# Substitutions in an antibody Fv against ferredoxin-thioredoxin reductase

The target was the catalytic chain of ferredoxin-thioredoxin reductase from Synechocystis sp.

Target sequence: MTSSDTQNNKTLAAMKNFAEQYAKRTDTYFCSDLSVTAVVIEGLARHKEELGSPLCPCRHYEDKEAEVKNTFWNCPCVPMRERKECHCMLFLTPDNDFAGDAQDIPMETLEEVKASMA

Starting Fv, with heavy (HC) and light (LC) chains each numbered sequentially: VH: EVQLVQSGAEVKKPGASVKVSCKASGYNSLGGILHWVRQAPGQGLEWIGGIVPIADVTIYRRKFQGRVTMTADTSTSTVYMELSSLRSEDTAVYYCARLGRKNKSYWGQGTLVTVSS VL: DVQVTQSPSSLSASVGDRVTITCRSSQSVSRSDPNSTISWYLHKPGKAPQLLIYEFSNRASGVPDRFSGSGSGTDFTLTISSLQPEDFATYYCMQKHLLTATFGQGTKVEIK

Here is the predicted structure of the unmutated complex.
């Protein structure tokens, strides 16, 4: 395991823990399809590594560095904080058609989905 | 409400390619997985593959590897499926779908692709 | 790759009949596994598929009580307790594991 791989695993675990805690705090749930949850958490981790902040992975940006400084789309983004509106389907209200019952995701699920993306 | 609207019917010759579009609406239109499923005449539903638009991640059924490409245009909330080297057995109705849970799945209206000489 | 096989491929029935369709997966599916699920769809010609049962046994919104799903391990069942005229259609089970989905070959339910 290289030091880059070790740091990436730490960041992935940190984003997993953040997502789980935030879902619990806000009474929101992960997607019933945990592969969606896994892909989004991996995207948050990648942006955290590359940009220093967990910029939402579910939007196109002309300039990611500028968006990080603007903060609006840093997870949890303004729409999520204000309206519980997550464009990634990471945090879903219970009445959302795609909401599952889980507020936790196994690390093994994250690893399996990440491996299938490589 | 999430809606999926597909492009119109296509008629193609063997050996050509077809590109079907699927426009998603709603604030979470780029989130999740968008699946492509087809049904040939007299046949069952067949999963082709899926795309996670935010990650530009694609997963294809092995049967279609090398002939199918799925892409997304995030600026228009549109996903595309392109199938190349068409054969007569590729004649089918092609659906895009977001597979829901508690209340429903969301399917496009279907796009008929006819491959004939 | 997961294989999903339905039985029967077709059946003829009358309004009011009890209909049972089975779905067998090549791999055991635990209900406690958050990565995998079994769903049932109804499909009529010219219409998009309609979700009937999600996560093994839960009816989707608006689906009548006559539809039920059951089973575990490799064997899953859709039951229609009293067939109605609108139920003549083709039924599919679908197994989803993370990013992938697999449909059974379908069961056509026809009027006798």
């Amino acid at each position: 395991m290289t030091s880059s791989d070790t740091q990436n695993n730490k960041t992935l675990a940190a984003m997993k823990n953040f997502a789980e805690q935030y879902a619990k705090r806000t009474d929101t749930y992960f997607c019933s399809d945990l592969s969606v949850t896994a892909v989004v958490i991996e995207g948050l981790a990648r942006h955290k590594e590359e940009l220093g902040s967990p910029l939402c992975p579910c939007r196109h940006y002309e300039d990611k560095e500028a968006e990080v400084k603007n903060t609006f789309w840093n997870c949890p983004c303004v729409p999520m904080r204000e309206r519980k509106e997550c464009h990634c389907m990471l945090f879903l209200t219970p009445d959302n058609d795609f909401a599952g019952d889980a507020q936790d995701i196994p690390m093994e699920t994250l690893e399996e989905v990440k491996a299938s993306m490589a | 409400e999430v809606q999926l609207v597909q492009s119109g019917a296509e008629v193609k010759k063997p050996g050509a390619s077809v590109k079907v579009s699927c426009k998603a609406s709603g604030y979470n239109s780029l989130g999740g997985i968008l699946h492509w499923v087809r049904q040939a005449p007299g046949q069952g539903l067949e999963w082709i593959g899926g795309i996670v638009p935010i990650a530009d991640v694609t997963i294809y059924r092995r049967k279609f590897q090398g002939r199918v490409t799925m892409t997304a245009d995030t600026s228009t909330s549109t996903v595309y499926m392109e199938l190349s080297s068409l054969r007569s057995e590729d004649t089918a109705v092609y659906y895009c779908a977001r597979l829901g849970r508690k209340n429903k799945s969301y399917w496009g209206q279907g796009t008929l692709v006819t491959v004939s000489s | 790759d997961v294989q999903v096989t339905q039985s029967p491929s077709s059946l003829s029935a009358s309004v009011g009949d009890r209909v049972t369709i089975t779905c067998r997966s090549s791999q055991s599916v635990s209900r406690s596994d958050p990565n995998s699920t079994i769903s049932w769809y109804l499909h009529k010609p010219g219409k998009a598929p309609q979700l009937l049962i999600y996560e093994f046994s839960n009816r989707a919104s608006g689906v009548p009580d006559r539809f039920s799903g059951s089973g575990s391990g490799t064997d899953f069942t859709l039951t229609i307790s009293s067939l109605q005229p609108e139920d003549f259609a083709t039924y599919y089970c679908m197994q989803k594991h993370l990013l992938t989905a697999t449909f059974g070959q379908g069961t056509k339910v026809e009027i006798k």

All structures and binding effects described here were computed, and none was measured.

## Variant 1: HC G32Y and HC Y106G

Combining HC G32Y with HC Y106G weakened predicted binding. HC Tyr32 reached target Cys31, Asp33 and Phe98, whereas glycine had only brushed the surface. However, removing HC Tyr106 cost a hydrogen bond to target Asp97 and packing against Asp97 and Phe98. Either substitution could have been responsible.

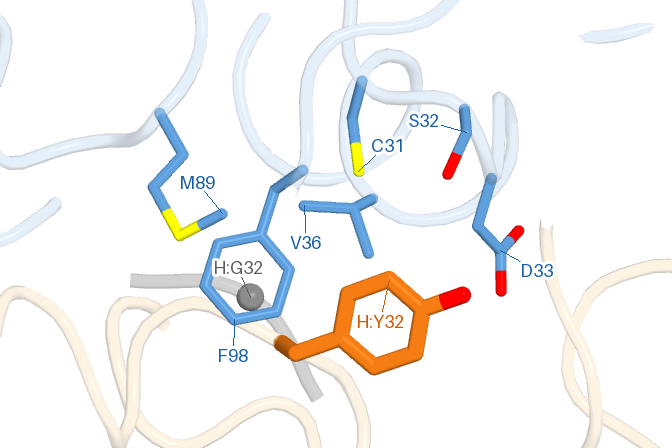
HC G32Y near target Cys31, Asp33 and Phe98, with the old side chain gray, the new one orange and target residues blue. In every panel, a dashed line is a polar contact in that particular model; the text counts only contacts that most of the models share.

## Variant 2: HC G32L

HC G32L ranked about level with the starting design. The leucine rested against target Val36 and Phe98, but HC Ile33 and HC Arg98 lost their respective contacts with those residues, suggesting an even trade.

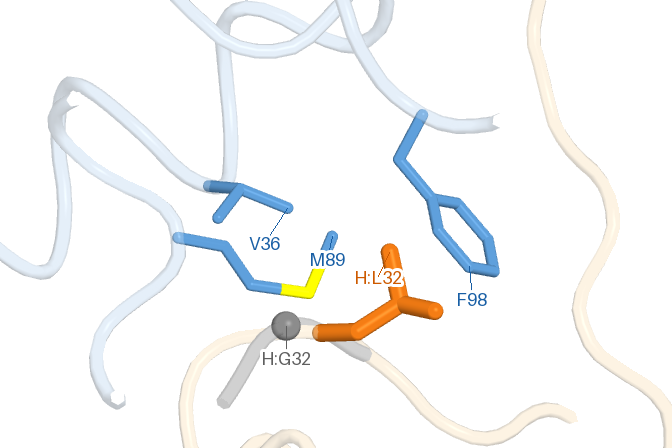
HC G32L beside target Val36, Met89 and Phe98.

## Variant 3: HC G100R

With HC G100R, predicted binding was stronger. Neither residue at this CDR-H3 position made steady target contact, but neighboring HC Arg101 gained a salt bridge to target Asp97, and HC Asn28 met target Phe98. The benefit may therefore have been indirect, perhaps through loop shape. This became the working design.

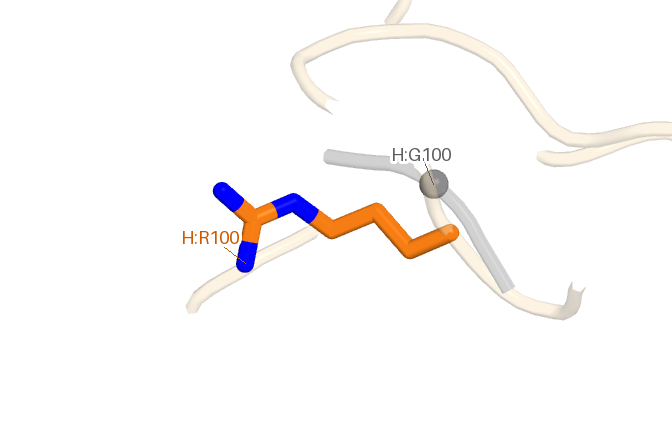
HC G100R, with the old binder laid onto the new pose and no target residue near enough to draw.

## Variant 4: HC S29A and HC I54L

The pair HC S29A and HC I54L ranked better and was carried forward. HC position 29 had no lasting target contact before or after. In CDR-H2, HC Ile54 had touched target Cys58, Cys88 and Met89, and leucine kept only Met89. LC Leu98 recovered a backbone hydrogen bond to target Ser35, but the contacts did not clearly explain the gain.

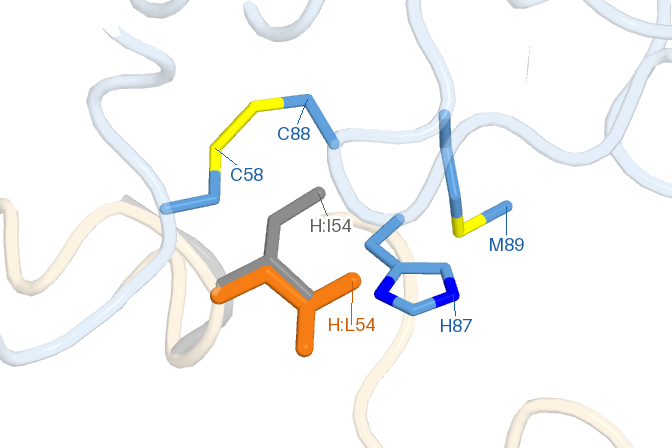
HC I54L among target Cys58, His87, Cys88 and Met89.

## Variant 5: HC A55P and LC T37Y

HC A55P with LC T37Y left predicted binding about the same, so neither was kept. Proline settled against target Val39, Pro57 and Cys58, a nonpolar patch that alanine had only grazed. LC position 37 stayed out of steady contact. HC Arg101 lost its salt bridge to target Asp97, while HC Arg100 gained a hydrogen bond to that residue's backbone.

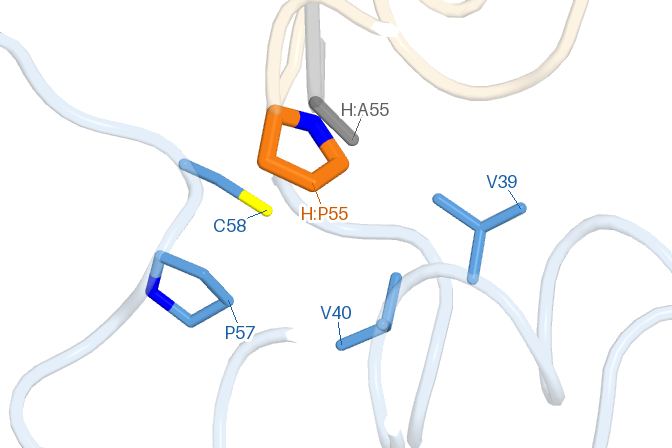
HC A55P facing target Val39, Val40, Pro57 and Cys58.

## Variant 6: HC A55P and LC D33N

Pairing HC A55P with LC D33N made predicted binding slightly stronger. The proline ring again covered the nonpolar patch. LC Asn33, like the aspartate before it, made no steady contact, but nearby LC Asn35 gained a hydrogen bond to target Glu112. Removing a negative charge may have eased CDR-L1's approach to this acidic helix, although LC D33N was never tested alone. Both substitutions joined the working design.

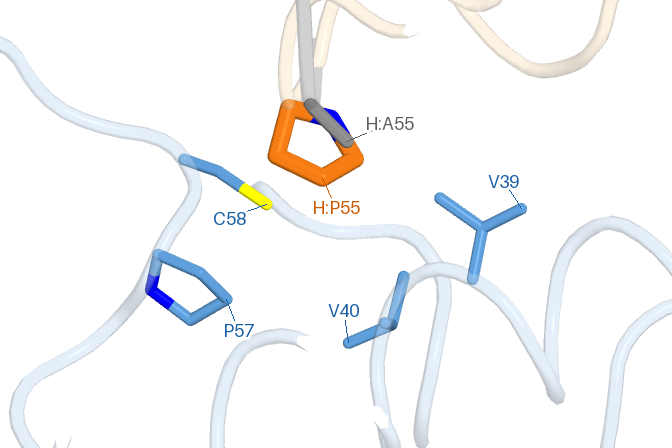
HC A55P with target Val39, Val40, Pro57 and Cys58.

## Variant 7: HC L54I and HC R100G

HC L54I and HC R100G, both returns to starting residues, together ranked worse. Isoleucine kept leucine's contact with target Cys58. HC Arg100 had only skimmed target Ser32, yet in this variant HC Arg101 let go of target Asp97. That fitted an indirect role for HC Arg100, as in variant 3, without ruling out a cost from the isoleucine.

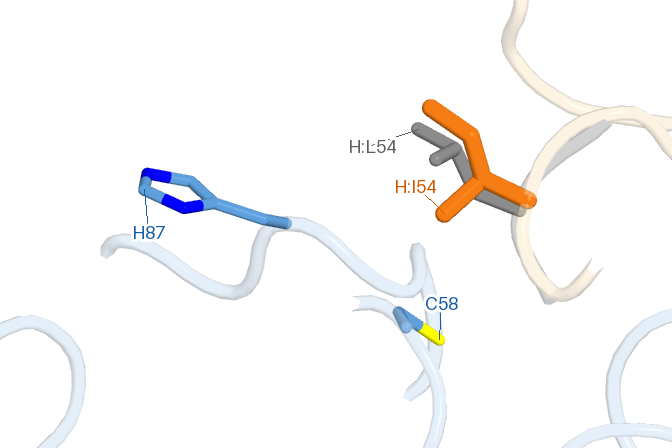
HC L54I next to target Cys58 and His87.

## Variant 8: HC L54M

The ranking hardly moved with HC L54M, and leucine stayed. Methionine made the same contact with target Cys58, suggesting that either nonpolar side chain could serve there.

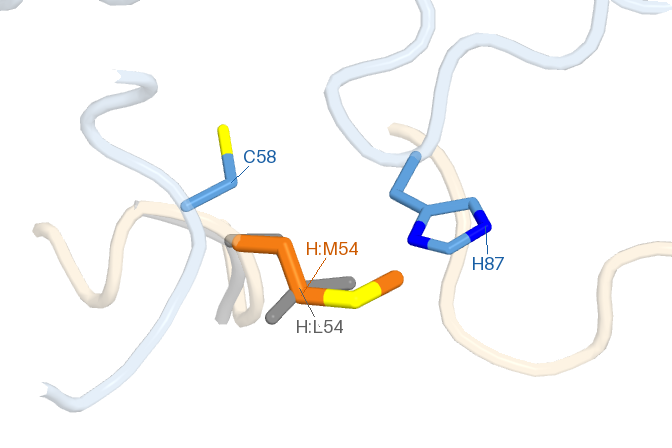
HC L54M alongside target Cys58 and His87.

## Variant 9: LC S30L and LC T37Y

LC S30L and LC T37Y brought no clear change in predicted binding and were not retained. Neither CDR-L1 position engaged the target steadily, even with a larger side chain. As in variant 5, a hydrogen bond from HC Arg100 to the backbone of target Asp97 replaced the HC Arg101 salt bridge.

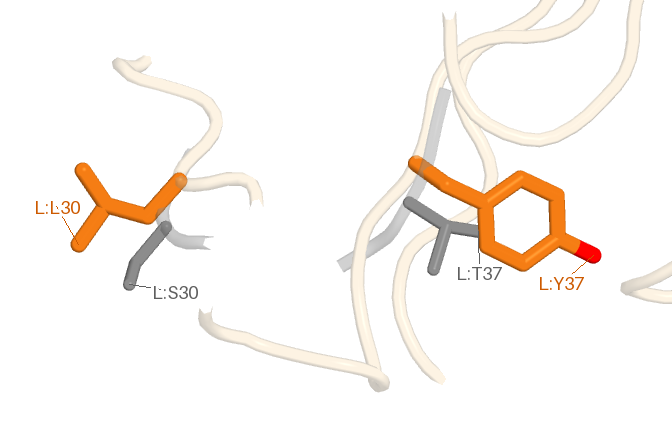
LC S30L and LC T37Y, with no target residue close enough to show.

## Variant 10: HC R101S

HC R101S ranked on a par with the working design, which stayed as it was. Serine gave up the salt bridge to target Asp97 but hydrogen-bonded to its backbone and still touched target Phe98. HC Lys102 also gained hydrogen bonds to target Ser32 and Pro94. These polar contacts may have compensated for the lost charge pair.

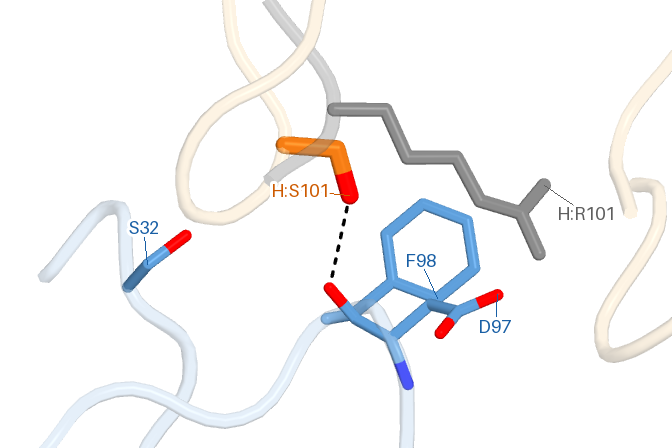
HC R101S near target Ser32, Asp97 and Phe98.

## Variant 11: HC G32Y and HC I59N

With HC G32Y and HC I59N, predicted binding was far weaker. Tyrosine spread across target Cys31, Asp33, Val36, Met89 and Phe98, while HC Arg98 lost its hold on that phenylalanine. Polar HC Asn59 scarcely reached target Ser116, against which isoleucine had packed. CDR-L1 also lost contacts with target Pro106 and Glu112. The tyrosine may have disturbed the wider fit, but its effect could not be separated from the asparagine's.

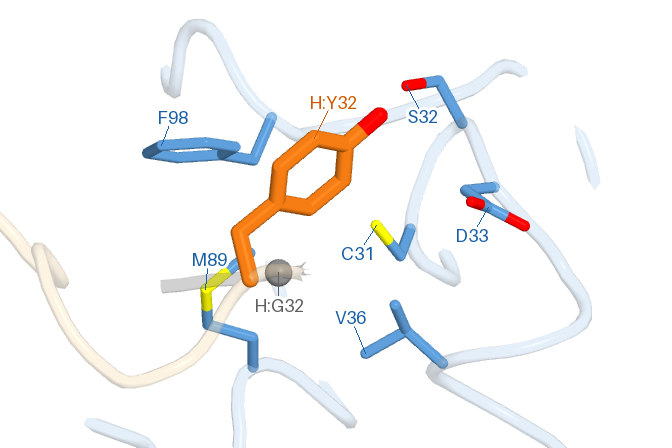
HC G32Y amid target Cys31, Asp33, Val36, Met89 and Phe98.

## Variant 12: HC K102Y and LC N35H

The variant carrying HC K102Y and LC N35H ranked worse. Histidine preserved the hydrogen bonds to target Thr109 and Glu112 and added packing against Glu108 and Thr109. HC Lys102 had lain against target Asp97, which tyrosine only grazed, and HC Arg98 lost target Phe98. Removing a positive charge beside an aspartate was one plausible, unisolated cause.

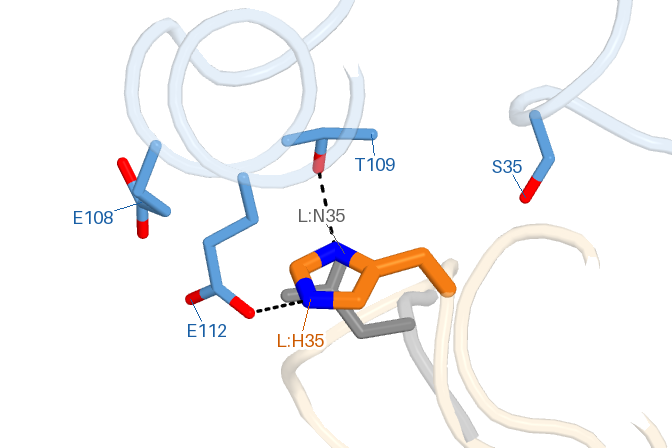
LC N35H beside target Glu108, Thr109 and Glu112.

## Variant 13: HC N28L and HC G32W

HC N28L plus HC G32W left the ranking essentially unchanged, and neither was adopted. HC Leu28 lost asparagine's contacts with target Met89 and Phe98, while tryptophan covered both, along with Val36. The Fv also shifted, reaching target Arg59 and Ala118 as HC Pro55 left target Cys58. The large ring thus seemed tolerable in an altered pose.

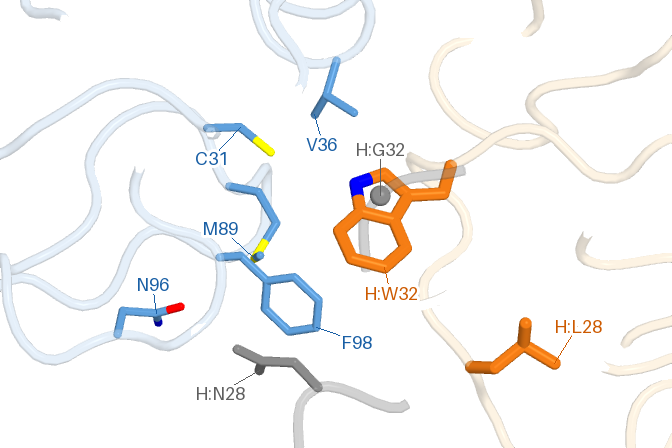
HC G32W and HC N28L near target Val36, Met89, Asn96 and Phe98.

## Variant 14: HC R98I and LC H97N

After HC R98I and LC H97N, predicted binding was weaker. HC Arg98 had packed against target Phe98, whereas the shorter, branched isoleucine made no steady contact. LC Asn97 lost only histidine's faint touch on target Glu112. With HC Arg101 also releasing target Asp97, the CDR-H3 substitution looked the likelier cause, though neither was tested alone.

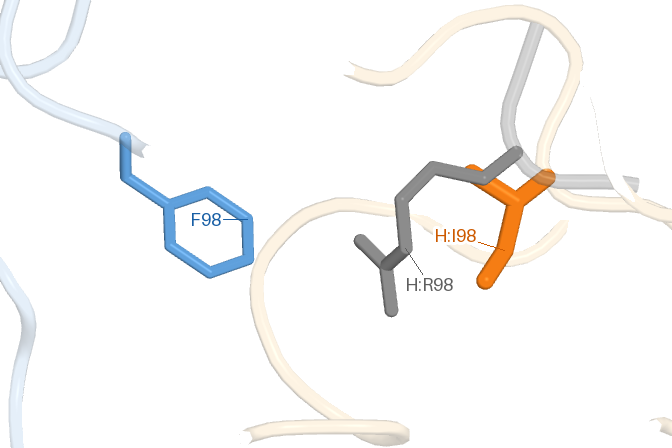
HC R98I next to target Phe98.

## Variant 15: HC P55V and LC L98S

HC P55V together with LC L98S ranked much like the working design and did not replace it. Valine held the same nonpolar patch as proline. LC Ser98 exchanged leucine's contacts with target Ser35, Glu112 and Val113 for a hydrogen bond to target Ser116.

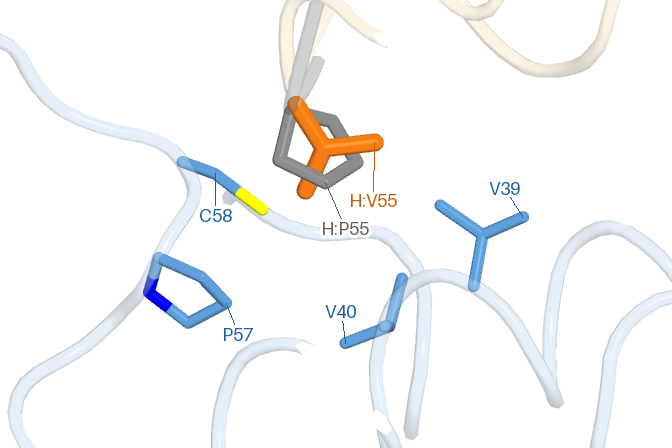
HC P55V facing target Val39, Val40, Pro57 and Cys58.

## The final design: HC S29A, I54L, A55P and G100R with LC D33N

Variant 6 was the best design overall. It ranked far better than the start, and its interface was predicted with confidence.

Final sequence: VH: EVQLVQSGAEVKKPGASVKVSCKASGYNALGGILHWVRQAPGQGLEWIGGIVPLPDVTIYRRKFQGRVTMTADTSTSTVYMELSSLRSEDTAVYYCARLRRKNKSYWGQGTLVTVSS VL: DVQVTQSPSSLSASVGDRVTITCRSSQSVSRSNPNSTISWYLHKPGKAPQLLIYEFSNRASGVPDRFSGSGSGTDFTLTISSLQPEDFATYYCMQKHLLTATFGQGTKVEIK

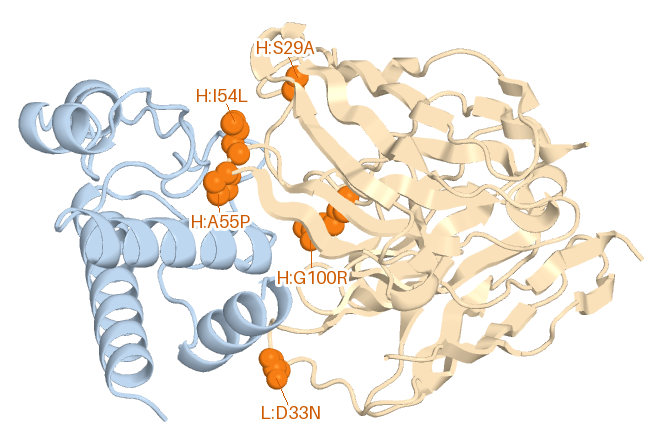
The final complex, with the target pale blue, the binder pale orange and side chains that differ from the start as orange spheres.

## What the predictions favored

The predictions favored nonpolar CDR-H2 side chains: leucine or methionine at HC 54 against target Cys58, and proline or valine at HC 55 against target Val39, Pro57 and Cys58. HC Val57 and HC Ile59 extended this surface to target Met117 and Ser116.

Around target Asp97 and Phe98, they favored a positively charged CDR-H3. HC Arg98 and HC Lys102 made direct contacts, HC Arg100 seemed to help indirectly, and HC 101 accepted arginine or serine. The light chain supplied polar partners, with LC Lys96 bridging to target Asp33 and LC Asn35 hydrogen-bonding to target Thr109 and Glu112.

The changes to avoid, all inferred from paired substitutions, were tyrosine at HC 32 and loss of HC Ile59, Arg98, Lys102 or Tyr106. Extra contacts alone did not ensure stronger predicted binding: every larger residue tried at HC 32 touched more of the target, yet none of those variants ranked better.